Q: The target is a bacterial MoaD/ThiS family protein.

Target sequence: MATIRIPTPLRPYTNGRSDLTVSGGTIGQVLDNLVQQYPALRAHIFNENGELRPFVNLFIGEDNINDLQGTHTPVKEEDRILLIPSIAGG

Starting minibinder: DNEEEEKAKLYAAIKALKIILRILAKENPSQRKLAKSLIELLEEAEKTPASAEDLQEFILSIMDVIELIIEEQKQ

Computed backbone of the complex, before any changes:
């Protein structure tokens, strides 16, 4: 299971927790499992079509997943995932 | 106008965070790539129109990661 760091603005939706252990073999699976455990997070991570919102940055270690395989990026047990909302354009 | 004054303070905070991240990138080679990525996000925020609320949430999220970098540096 990997550790995901929840940014301060989203912690009301995770009962105030900053670090969560979530199962999943890929970033996409981890995010799916996360929002199943904390349904209030869904709208902050996914759009209405179930796609990752473009204003959400996800890092695994030091790498943005956009530089890797996106939501198909493999996740290992020791990995740390960072969720950073981007500033929306306009 | 409270929002305009608040945004001025938030942009000053972004400038300060970029300075801190440049220092961290110099002093911590193992997390230099992450620190540089955060600087890029802050630079994009300076160019993107946003509400004070959006800027505040973004800044808080960046500060969370800076704290993590500092904690890992001490180990």
């Amino acid at each position: 299971m990997a550790t995901i760091r929840i940014p301060t603005p989203l912690r009301p939706y995770t009962n105030g927790r900053s670090d969560l252990t979530v199962s999943g073999g890929t970033i996409g699976q981890v995010l799916d499992n996360l929002v199943q455990q904390y349904p209030a997070l869904r709208a902050h991570i996914f759009n209405e079509n179930g796609e990752l919102r473009p204003f959400v940055n996800l890092f695994i270690g030091e790498d943005n997943i956009n530089d890797l395989q996106g939501t198909h990026t493999p996740v290992k047990e020791e990995d740390r995932i960072l969720l950073i909302p981007s500033i929306a354009g306009g | 106008d409270n929002e305009e004054e608040e945004k001025a303070k938030l942009y000053a905070a972004i400038k300060a965070l970029k300075i801190i991240l440049r220092i961290l990138a110099k002093e911590n080679p193992s997390q230099r790539k992450l620190a540089k990525s955060l600087i890029e996000l802050l630079e994009e925020a300076e160019k993107t129109p946003a509400s004070a609320e959006d800027l505040q949430e973004f800044i808080l999220s960046i500060m969370d990661v800076i704290e993590l970098i500092i904690e890992e540096q001490k180990q």

Everything said here about structures and binding comes from computation, not measurement.

The first round makes S30D, R32K and S61L. The binder's loop residue S30 and helix 2 residue R32 graze target E62, while S61 in helix 3 lies lightly against target P7, P9, I84 and P85. What is the impact on binding strength?

A: Predicted binding strength decreases, and no reliable bound arrangement emerges. Leucine may be too bulky for serine's space, or aspartate may repel target E62, but the effects cannot be separated.

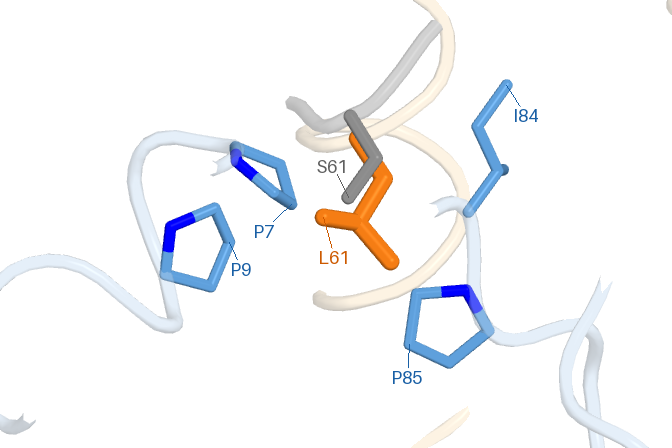
S61L beside target P7, P9, I84 and P85, with the old side chain gray, the new one orange and target residues blue. Throughout, dashed lines are the polar contacts of just the one model drawn; the text goes by what most predictions agree on, which may be fewer bonds.

Q: In helix 3, binder E57 rests on target P9, and binder D64 hydrogen-bonds to target T8 and forms a salt bridge with R11. If we swap in E57D and D64K, does the binder hold on any differently?

A: Yes, it is predicted to lose hold, and its placement becomes uncertain. The charge reversal is the likelier cause, since lysine cannot accept aspartate's hydrogen bonds and would repel target R11.

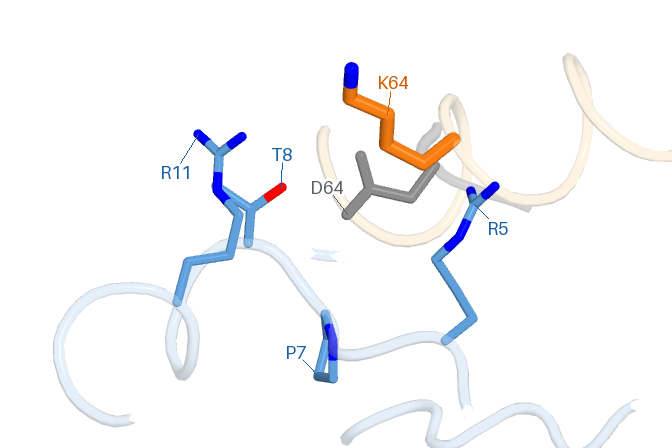
D64K with target R5, P7, T8 and R11.

Q: Binder L41 in helix 2 lies against target N57, F59 and I84, and binder L68 in helix 3 against target R80. Do L41Q and L68V render the binder less effective?

A: Yes, less effective in the model. V68 touches target R80 and L82, but Q41 only skims leucine's former partners, and binder K33 stops packing against target E62. Thinner coverage of the hydrophobic patch around target F59 may be the cost.

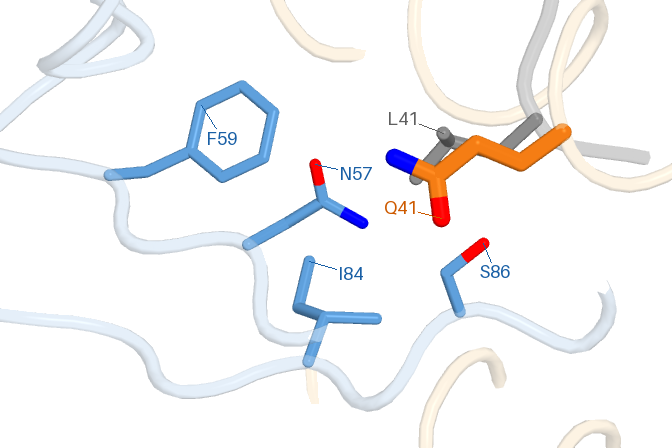
L41Q with target N57, F59, I84 and S86.

Q: Binder S37 in helix 2 contacts target F59, and loop residue P49 brushes target G90. Does the S37I and P49Y variant gain or lose affinity against the baseline?

A: It loses predicted affinity. I37 still reaches only target F59, and Y49 finds no lasting partner. Binder L41 loses target N57, and binder V65 loses target L82, so the added bulk may disturb neighboring packing.

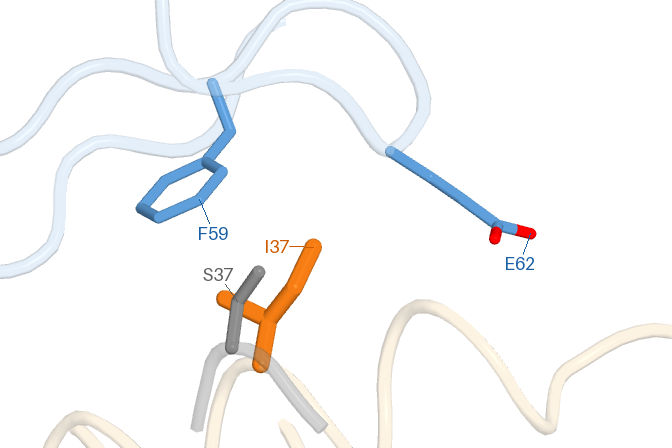
S37I with target F59 and E62.

Q: In helix 3, binder D54 just reaches target I87, and binder I62 just reaches target I84. How do D54Y and I62V affect binding strength?

A: Predicted strength is essentially unaffected, so the baseline stays. Y54 lies against target G89 and G90 and hydrogen-bonds to the G89 backbone, while V62 has no consistent contact. A glycine-rich tail is probably too flexible to repay extra contacts, or the substitutions may offset each other.

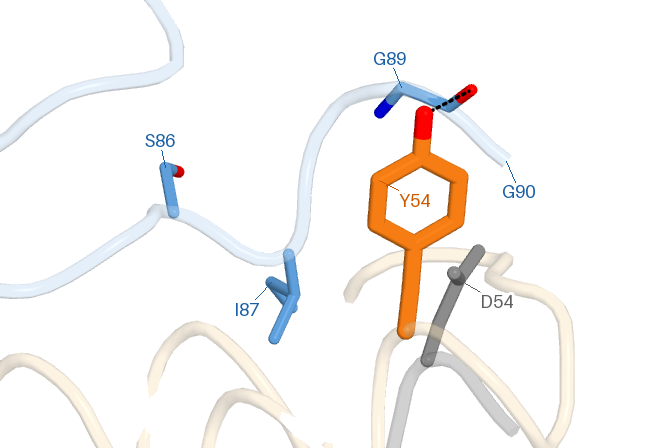
D54Y with target S86, I87, G89 and G90.

Q: Binder K33 in helix 2 has packing and a backbone hydrogen bond with target E62, plus a salt bridge with D63. Binder E72 in helix 3 pairs with target R80. Do K33P and E72N change the hold?

A: Yes, the modelled hold weakens. Both salt bridges vanish and P33 hardly meets target E62. Binder Q31 gains a hydrogen bond to E62, but binder L34 loses its backbone bond there. Removing complementary charges plausibly hurts, and proline may also distort the helix.

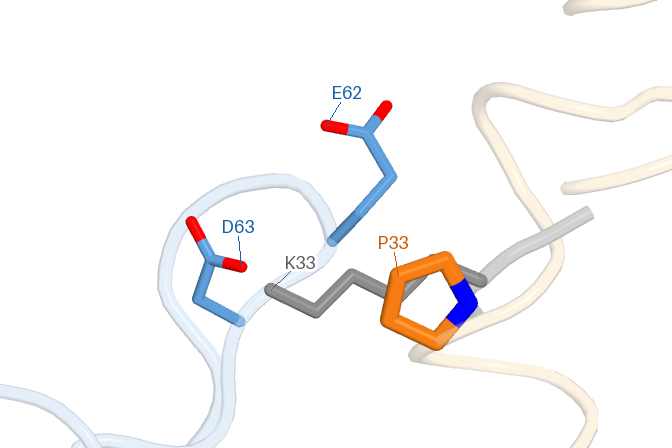
K33P with target E62 and D63.

Q: With binder S30 grazing target E62 and S37 touching target F59, do S30G and S37F make the binder less effective?

A: No, it is predicted to be more effective, and this becomes the baseline. G30 still grazes target E62, while F37 covers both N57 and F59. Binder L38 gains target I84, and binder L41 now rests on target S86, although binder K33 and L34 lose their backbone bonds to E62. An aromatic ring may cover this surface better than serine or branched isoleucine, though G30 could contribute.

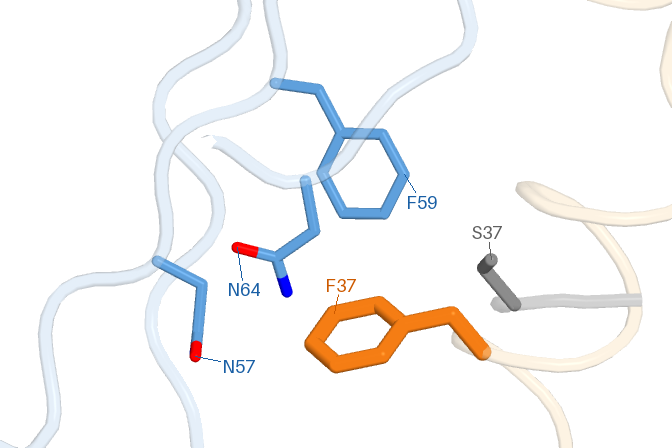
S37F with target N57, F59 and N64.

Q: Binder L41 rests on target S86, P49 has no stable contact, and D64 engages target T8 and R11. Is affinity gained or lost with L41Q, P49E and D64S?

A: The prediction is a loss. Q41 hydrogen-bonds to target S86, and E49 has no partner. S64 makes a hydrogen bond to target R11 and a backbone one with R5, but the T8 bonds and salt bridge disappear. Despite new packing by binder L34, F37 and E44, a short neutral side chain seems a poor replacement for aspartate.

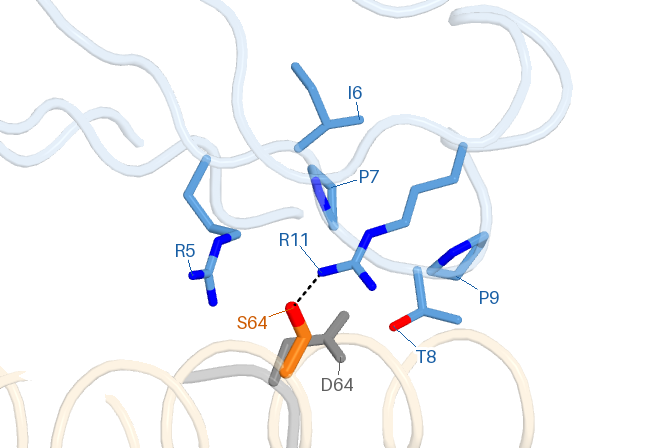
D64S with target R5, I6, P7, T8, P9 and R11.

Q: Binder L34 in helix 2 contacts target F59, and binder F58 in helix 3 contacts target S86 and I87. What do L34F and F58Y do to binding strength?

A: Predicted strength falls sharply. Yet F34 adds target L82 and I84, Y58 adds target P85, and binder K33 pairs with target D67. These contacts don't explain the drop, though crowding or a buried tyrosine hydroxyl might.

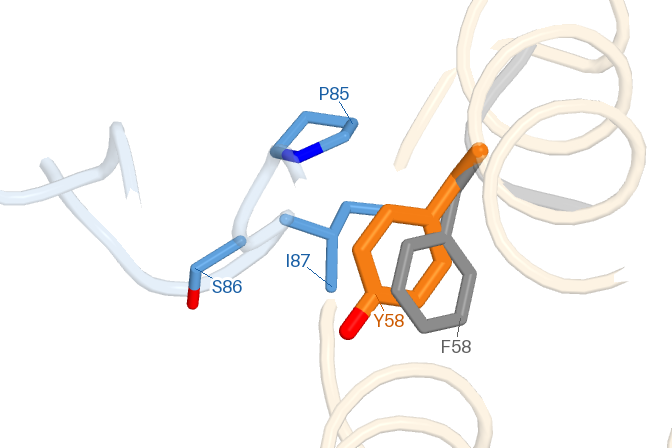
F58Y with target P85, S86 and I87.

Q: Binder F37 covers target N57 and F59, while R22 in helix 1 and Q56 in helix 3 make no lasting contact. With R22K, F37D and Q56R, does the binder hold on differently?

A: Yes, it is expected to lose hold. K22 and R56 remain unengaged. D37 keeps target F59 but sits near the like charge of target D67. Binder L41 shifts back toward target N57 and F59, and binder L38 and A45 lose target I84 and I87. Trading the ring for an acid probably brings both repulsion and poorer packing.

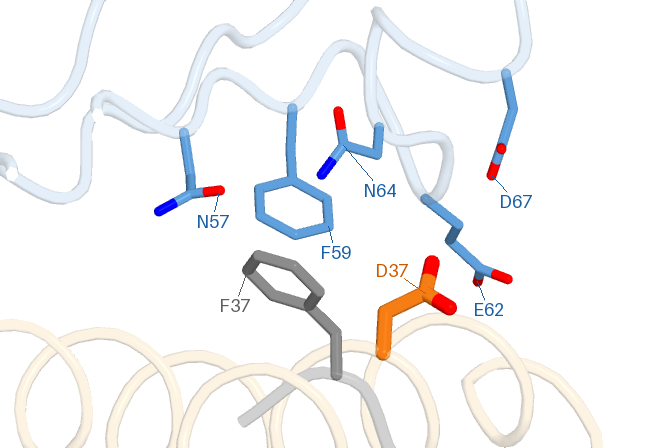
F37D with target N57, F59, E62, N64 and D67.

Q: In helix 3, binder E57 touches target P9 and V65 touches target I84. Do E57D and V65A leave the binder less effective?

A: No, more effective by prediction, and both are carried forward. D57 keeps target P9, while A65 only brushes L82. Binder L34 gains target L82, binder D64 gains P7, and binder E71 forms a salt bridge with target R5. Smaller side chains may let the helix settle closer. This also points to D64K as the trouble when it accompanied E57D.

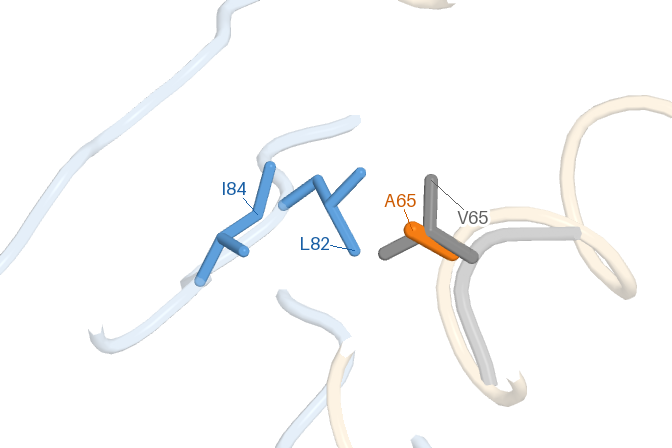
V65A with target L82 and I84.

Q: Binder P49 skims target A88 and G90, D54 skims target I87, and L68 lies against target R5, R80 and L82. Does the P49D, D54A and L68V variant gain or lose affinity?

A: It gains predicted affinity and becomes the baseline. D49 has no stable contact, A54 still skims target I87, and V68 keeps R5 and L82 but releases R80. Binder L60 gains target P9. A closer fit of helix 3 is plausible, but L68V cannot take sole credit, having also appeared in a weaker variant with L41Q.

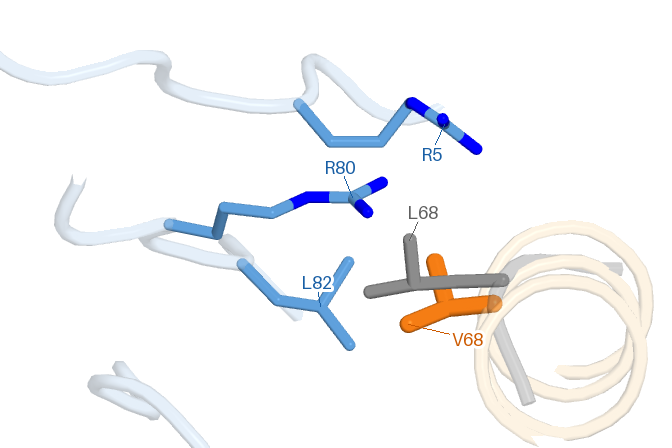
L68V with target R5, R80 and L82.

Q: Binder G30 grazes target E62, D57 touches target P9, and D64 engages target P7, T8 and R11. What is the impact of G30R, D57M and D64G?

A: Computed binding strength decreases. R30 forms a salt bridge with target E62 and M57 keeps P9, but G64 merely brushes target R5. Losing aspartate's polar network probably outweighs the new bridge, and glycine also tends to loosen helices.

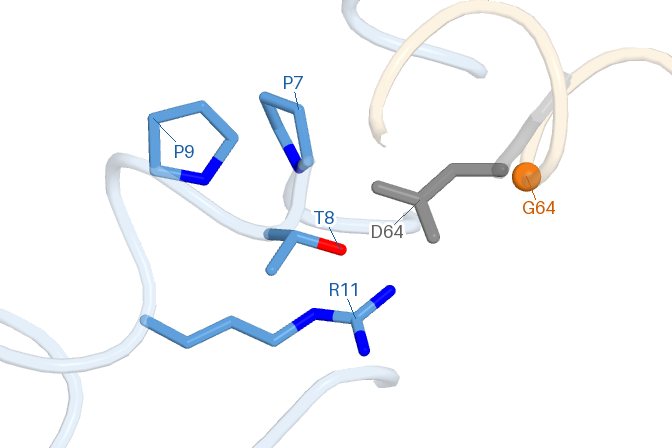
D64G with target P7, T8, P9 and R11.

Q: In helix 2, binder L34 contacts target F59 and L82, while K36 has no regular partner. If we swap in L34V and K36L, is the hold any different?

A: Not really; it is predicted to be much as before, and neither is kept. V34 retains target F59 and trades L82 for E62, L36 stays unengaged, and binder A65 gains target I84. A smaller hydrophobic residue seems tolerable at position 34.

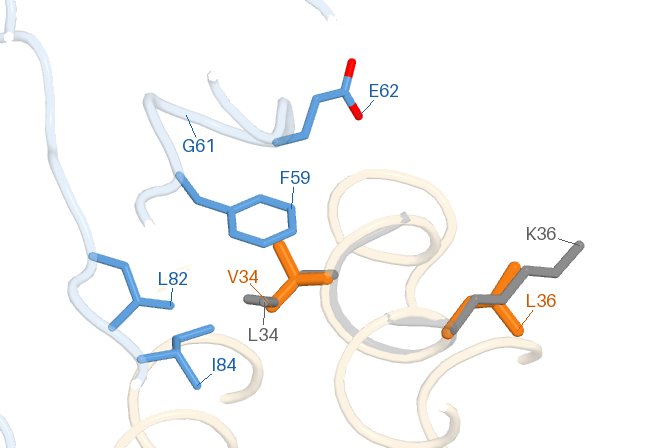
L34V and K36L with target F59, G61, E62, L82 and I84.

Q: Binder R22 makes no steady contact, and L41 rests on target S86. Do R22K and L41E render the binder less effective?

A: No, about equally effective in the model, so the baseline stands. K22 remains unengaged, while E41 keeps target S86 and adds a hydrogen bond to it. Binder L34 and A65 gain target E62 and I84, and binder F58 loses S86. With F37 covering the hydrophobic patch, position 41 can apparently be polar.

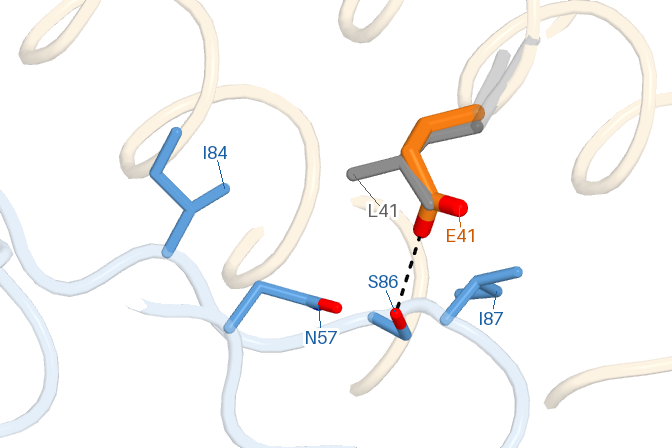
L41E with target N57, I84, S86 and I87.

Q: Neither binder D1, at the N-terminus, nor L21, in helix 1, has a lasting target contact. Do D1S and L21A gain or lose affinity?

A: They gain predicted affinity and are kept. Neither new residue engages the target, though binder A65 now meets target I84. Direct contacts say little about why, but the binder's own helices may pack differently.

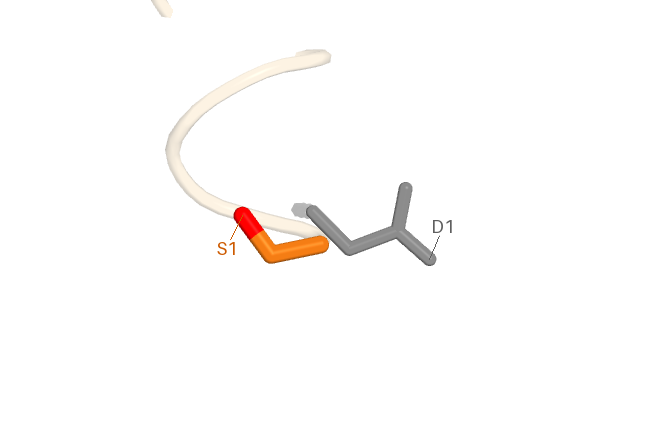
D1S, with no target residue near enough to be drawn.

Q: Which design is best overall?

A: This latest one, carrying D1S, L21A, S30G, S37F, P49D, D54A, E57D, V65A and L68V. It is predicted to bind far better than the start, with a confidently modelled interface.

Final sequence: SNEEEEKAKLYAAIKALKIIARILAKENPGQRKLAKFLIELLEEAEKTDASAEALQDFILSIMDAIEVIIEEQKQ

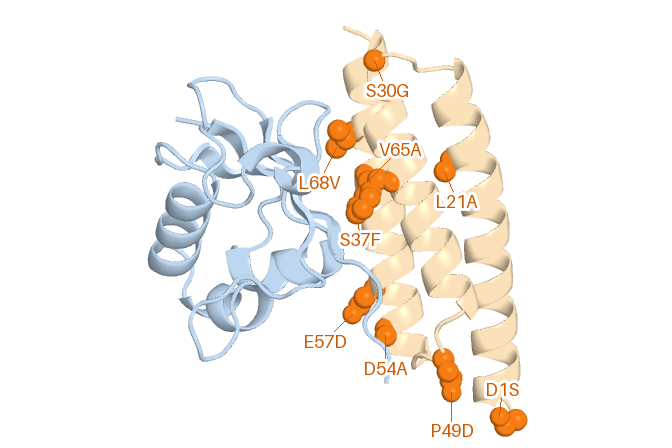
The final complex, with the target pale blue, the binder pale orange and side chains differing from the start as orange spheres.

Q: What does this target want from a binder?

A: The predictions favor a hydrophobic center with complementary charges around it, although substitutions always came in groups, so individual roles are inferred. Binder helix 2 covers target F59, L82 and I84, using an aromatic ring at 37 and aliphatic side chains at 34 and 38. Binder A45, T48, A50 and F58 surround target I87.

Along helix 3, the predictions favor aspartate at 64 for target T8 and R11, and compact residues at 61, 65 and 68, with binder D57 and L60 against target P9. At the edges, binder E71 and E72 pair with target R5 and R80, and binder K33 with target D63.

They argue against replacing binder D64, placing an acid at 37, removing the charges at 33 and 72 together, and especially enlarging 34 and 58 together. Extra contacts alone, including those to the target's glycine tail, do not ensure stronger predicted binding.